# Fitting a helical minibinder to an Aeromonas DUF4406 protein

A surface that mixes aromatic rings, aliphatic side chains and charged groups makes conflicting demands on a binder, which has to cover the greasy parts without stranding polar atoms away from water. That was the problem posed by this site on a DUF4406 domain-containing protein from Aeromonas, where a helix lies beside loops and the end of the chain.

Target sequence: MTVKPKELNEQWLIDLTGVKVYIAGPMTGLPMLNRPAFFAAEAYLQAQGAVVMNRAILPDGFSHDAYMRIAIPMMMECEAVAFLPGWQQSKGARQEFTRAHAYGLELLQLEVEEVVGELWVKRHLPLVV

Starting minibinder, 75 residues in three helices: SEEERRIEALVRRVKEEGRAEKEEEKRKMRAEGGSEEEVRRAGKNALVLKAYGILGETYSEKEAQEIMLRLAKRL

All structures and binding outcomes here were computed, not measured. Each mutant was made from the current lead, the best design up to that point, and compared with it.

## Y52I

The Y52I mutant's predicted affinity for the target decreased. On the binder's second helix, Y52 had rested against target W87, Q88 and L127 and hydrogen-bonded to the backbone of V128. Isoleucine lacks both the ring and the hydroxyl, a plausible reason for the loss, though the mutant could not be placed on the target reliably. Tyrosine stayed.

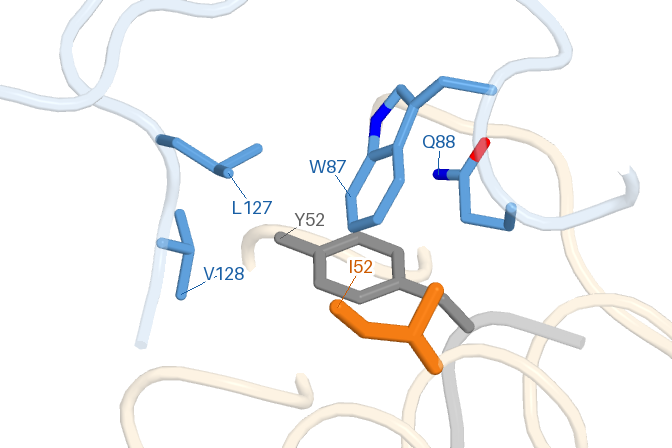
Y52I near target W87, Q88, L127 and V128, with the old side chain gray, the new one orange and target residues blue. Only one of the repeated predictions is pictured each time, with dashes for its possible hydrogen bonds; the description keeps to bonds found in a majority of the models.

## R6W

R6W was predicted to leave the binder about as potent as the current lead. Arginine on the first helix had touched target M1, whereas tryptophan found no lasting partner. That contact apparently mattered little, and the change was not kept.

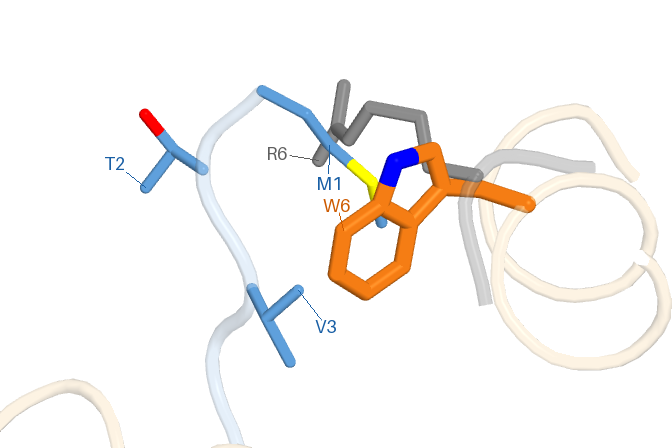
R6W with target M1, T2 and V3.

## I67V

Set against the current lead, I67V was computed to be roughly equivalent. Trimming a carbon from this third-helix residue removed its contact with target M1, again suggesting that the target's first residue contributed little. The starting design remained the lead.

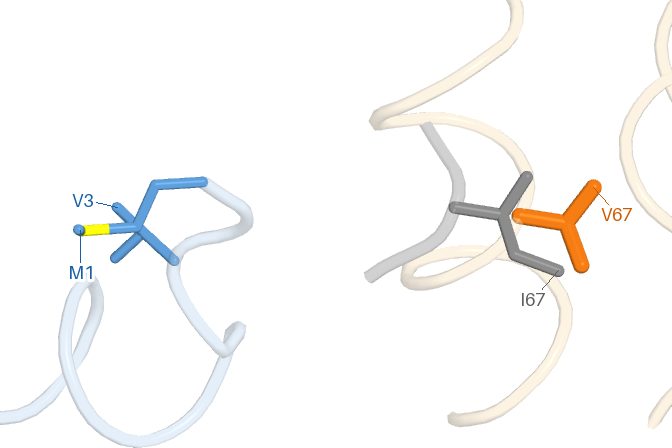
I67V with target M1 and V3.

## G53D

G53D gave a far better binder in the predictions. Glycine on the second helix had only grazed target Q89, but aspartate formed a salt bridge with target R94. Pairing those opposite charges probably drove the gain.

The surrounding interface shifted too. Binder K44 gained a hydrogen bond to the backbone of target V129, while binder N45 and E61 met target T98 and Q88, respectively. Target V128 lost its backbone hydrogen bonds with binder Y52 and Q65, along with its contact with binder M68. This mutant became the current lead.

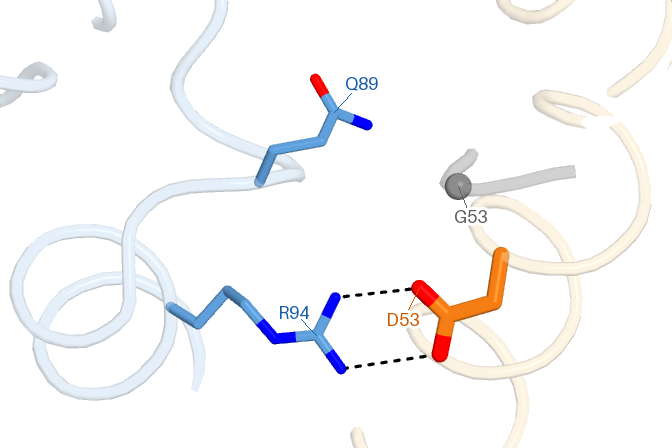
G53D with target Q89 and R94.

## Y59D

Modelled affinity fell with Y59D, and the change was dropped. In the current lead, this binder loop residue had no stable contact with the target, and aspartate made none either. The contacts did not explain the loss.

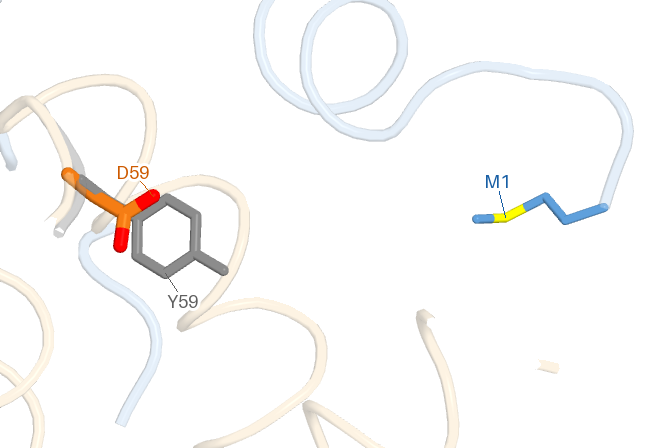
Y59D with target M1.

## Q65L

Q65L was expected to make the binder less potent than the current lead. Glutamine on the third helix had both leaned on target Q109 and hydrogen-bonded to it. Leucine preserved the packing but could not supply the bond, and a new contact between binder A72 and target V128 apparently failed to compensate. Glutamine was retained.

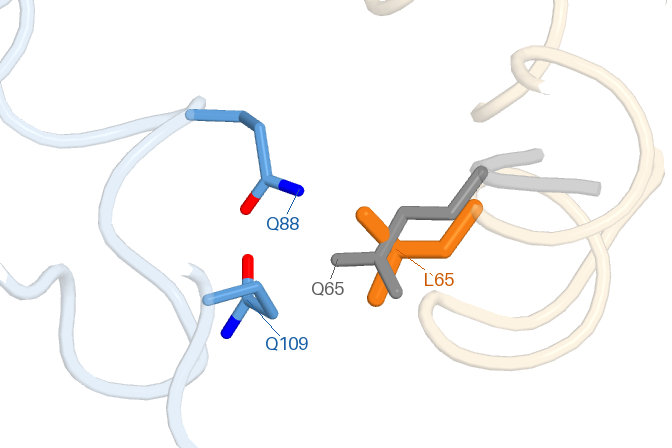
Q65L with target Q88 and Q109.

## E38Y

Compared with the current lead, E38Y came out far worse in predicted binding and was discarded. Both side chains lay against target Y103 from the second helix, so an aromatic partner for that ring was no automatic advantage. Binder Q65 lost its hydrogen bond to target Q109, but the contacts did not fully account for so large a drop.

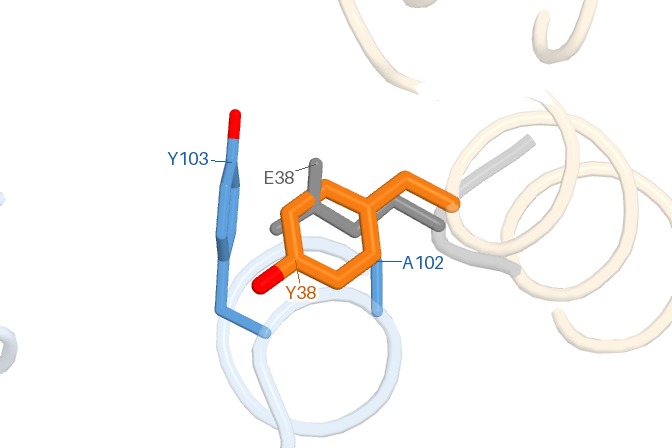
E38Y with target A102 and Y103.

## D53N

D53N produced a far worse predicted binder. Asparagine is close to aspartate in shape but neutral, and the salt bridge gave way to glancing contacts with target Q88, Q89 and R94. This strongly suggested that position 53 depended on charge.

Binder K44 and Q65 also lost their hydrogen bonds to the target. New bonds from binder Y52 to the target's V128 backbone and from binder E61 to target Q109 did not rescue the mutant, nor did binder Q65 touching target L8. Aspartate stayed.

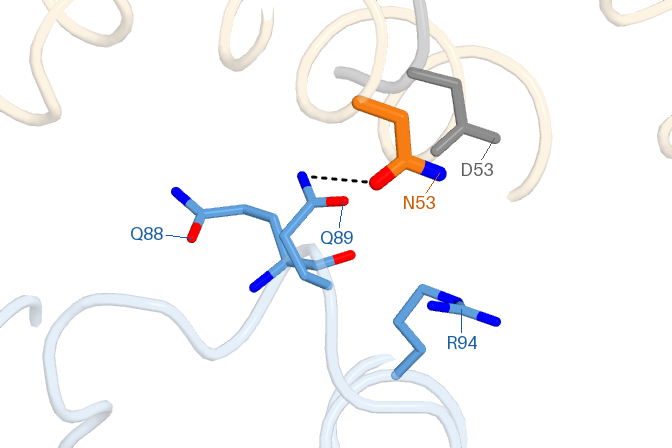
D53N with target Q88, Q89 and R94.

## E3L

The E3L mutant's computed affinity decreased, so the lead was unchanged. Neither residue at this first-helix position engaged the target consistently. Binder A72 picked up a contact with target V128, which offered no clear reason for the decline.

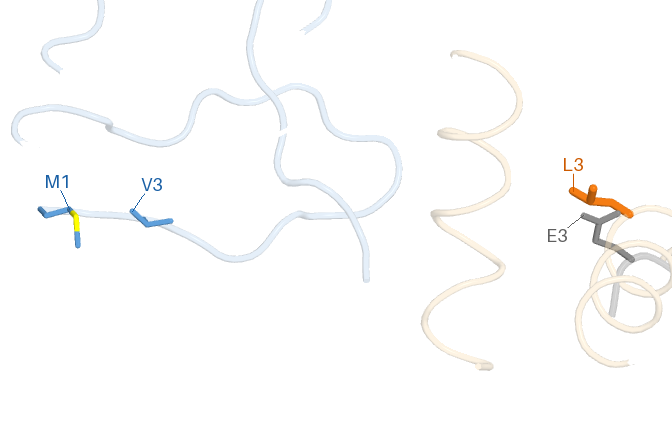
E3L with target M1 and V3.

## L69N

L69N was predicted to make the binder far more potent than the current lead. Leucine on the third helix had touched target L8 and V128, and asparagine kept only V128. Binder V48 gained packing against target V129, while binder Q65 left target Q109 to hydrogen-bond with the V128 backbone. A polar residue here may have let the target's tail settle more comfortably. The change joined G53D in the current lead.

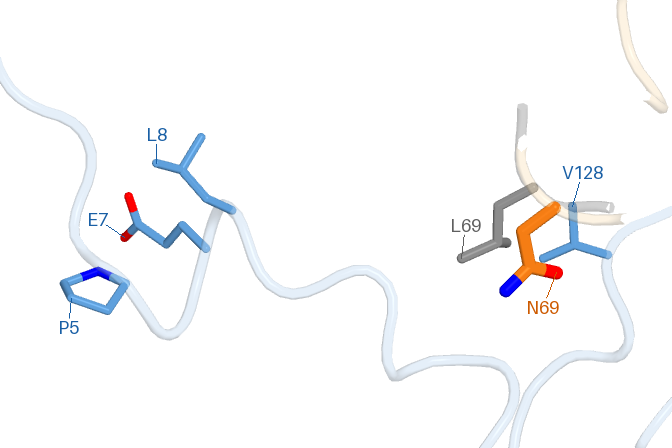
L69N with target P5, E7, L8 and V128.

## N45A

Against that new lead, N45A was computed to bind better. Asparagine on the second helix had nestled against target F97, T98 and H101, hydrogen-bonding to H101 and the T98 backbone. Alanine gave up those bonds but kept the same neighbors. Meanwhile, target H101 gained a hydrogen bond with the backbone of binder R41 and a contact with binder K44. The small methyl group probably allowed a closer fit between the helices, and N45A was carried forward.

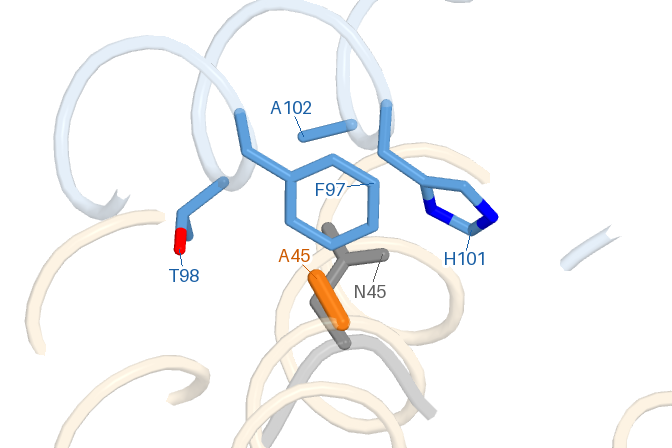
N45A with target F97, T98, H101 and A102.

## Q65L, with N69 and A45 in place

Q65L brought essentially no change in predicted binding this time and was not adopted. Leucine traded glutamine's hydrogen bond to the target's V128 backbone for packing against target Q109. At target H101, binder R41 switched from a backbone to a side-chain hydrogen bond, and binder K44 lost contact. Binder A72 reached target V128. The earlier penalty may have vanished because this lead had no bond between binder Q65 and target Q109 to lose.

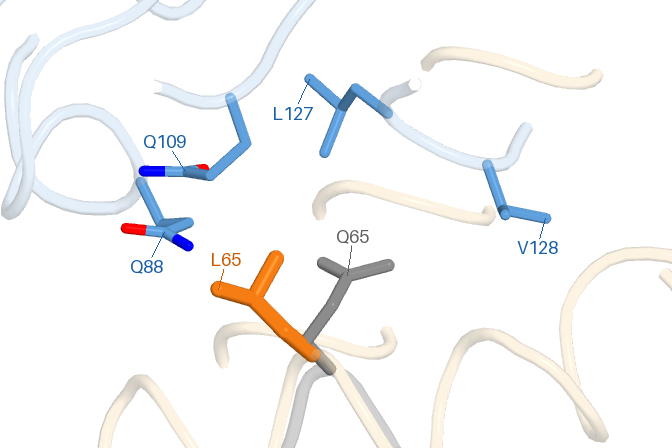
Q65L with target Q88, Q109, L127 and V128.

## Q65I

Predicted affinity was maintained with Q65I. Isoleucine likewise exchanged the backbone bond for contact with target Q109. Binder R41 and A72 responded as they had with leucine, and binder K44 moved from target H101 to V129. Side-chain branching seemed unimportant here, and the lead kept glutamine.

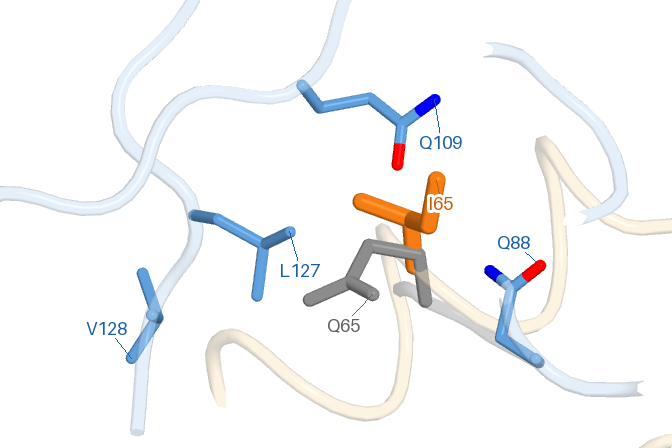
Q65I with target Q88, Q109, L127 and V128.

## E25D

E25D left the binder's expected potency level with the current lead's. Glutamate on the first helix had rested on target T98, which the shorter aspartate hardly reached. That packing was probably dispensable, and the change was set aside.

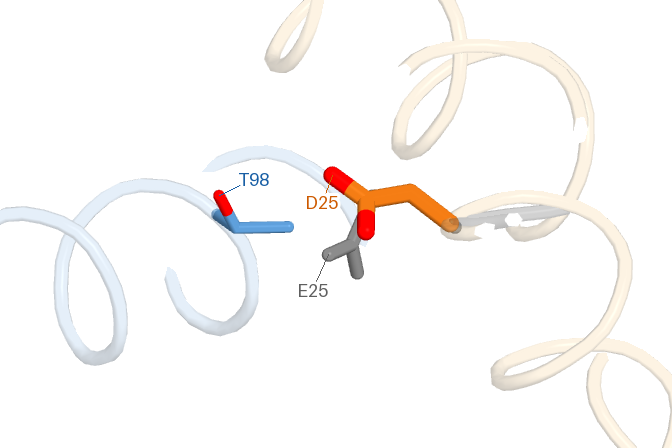
E25D with target T98.

## L49W

Relative to the current lead, L49W was modelled as worse. Both residues sat against target W87, R94 and F97 from the second helix, but the bulkier indole may have nudged the binder out of position. Binder R41 lost its backbone bond to target H101, binder K44 lost contact there, and binder E61 lost its bond to target Q88. Although binder Y52 reached target L127, binder K62 came close to the similarly charged target R123. Leucine stayed.

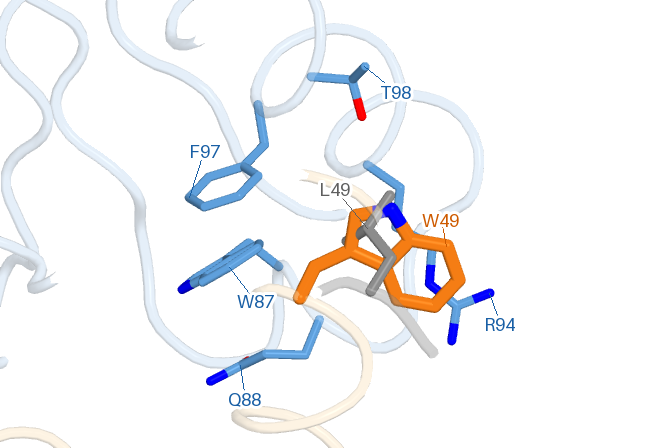
L49W with target W87, Q88, R94, F97 and T98.

## Q65F

Q65F made no appreciable difference to computed binding. Phenylalanine spread across target Q109, L125 and L127 at the cost of the hydrogen bond to the V128 backbone, while binder R41, K44 and A72 rearranged as they had with isoleucine. The added packing seemed only to balance what was lost, so the lead stood.

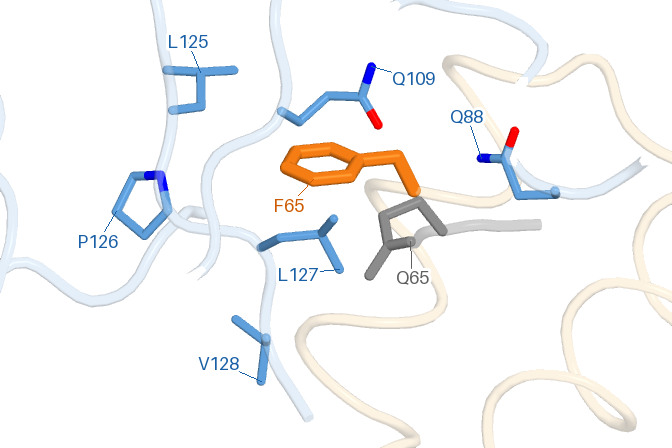
Q65F with target Q88, Q109, L125, P126, L127 and V128.

## A45E

The A45E mutant's predicted affinity fell sharply, and the change was rejected. Alanine had fitted against target F97, T98 and H101, whereas glutamate yielded no trustworthy bound arrangement. With alanine also preferred over asparagine, the likely explanation was a space too tight for a long, charged side chain.

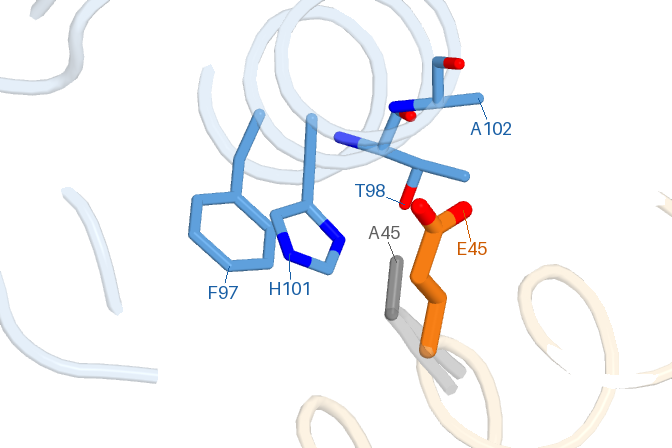
A45E with target F97, T98, H101 and A102.

## G53D, L69N and N45A together

The best design of the series combined G53D, L69N and N45A. It was predicted to bind far better than the start, with a confidently modelled interface.

Final sequence: SEEERRIEALVRRVKEEGRAEKEEEKRKMRAEGGSEEEVRRAGKAALVLKAYDILGETYSEKEAQEIMNRLAKRL

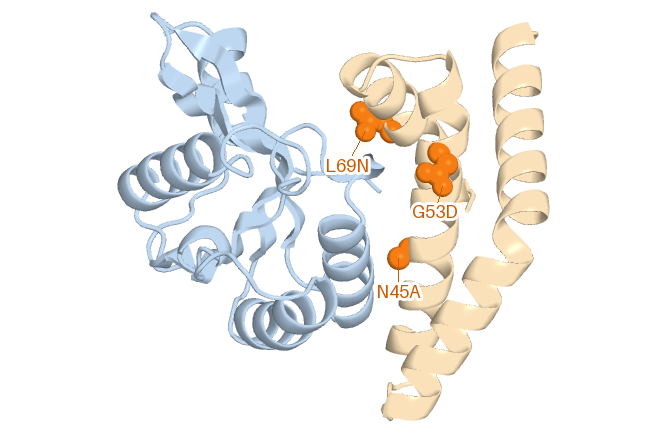
The whole final complex, with the target pale blue, the binder pale orange and side chains that differ from the start as orange spheres.

## What this target wants from a binder

The predictions favored an interface centered on the binder's second helix: negatively charged aspartate at 53 for target R94, small alanine at 45 against target F97, T98 and H101, leucine at 49 beside target W87 and F97, and tyrosine at 52 against target W87 and Q88. On the third helix, they preferred asparagine to leucine at 69, next to target V128. With binder N69 and A45 present, position 65 accepted several hydrophobic residues without benefit.

They also favored keeping binder E3, E38 and Y59, for reasons the contacts left unclear. The changes to avoid at the center of the modelled interface were neutralizing 53, putting a long, charged residue at 45, crowding 49 with tryptophan and replacing the tyrosine at 52 with isoleucine.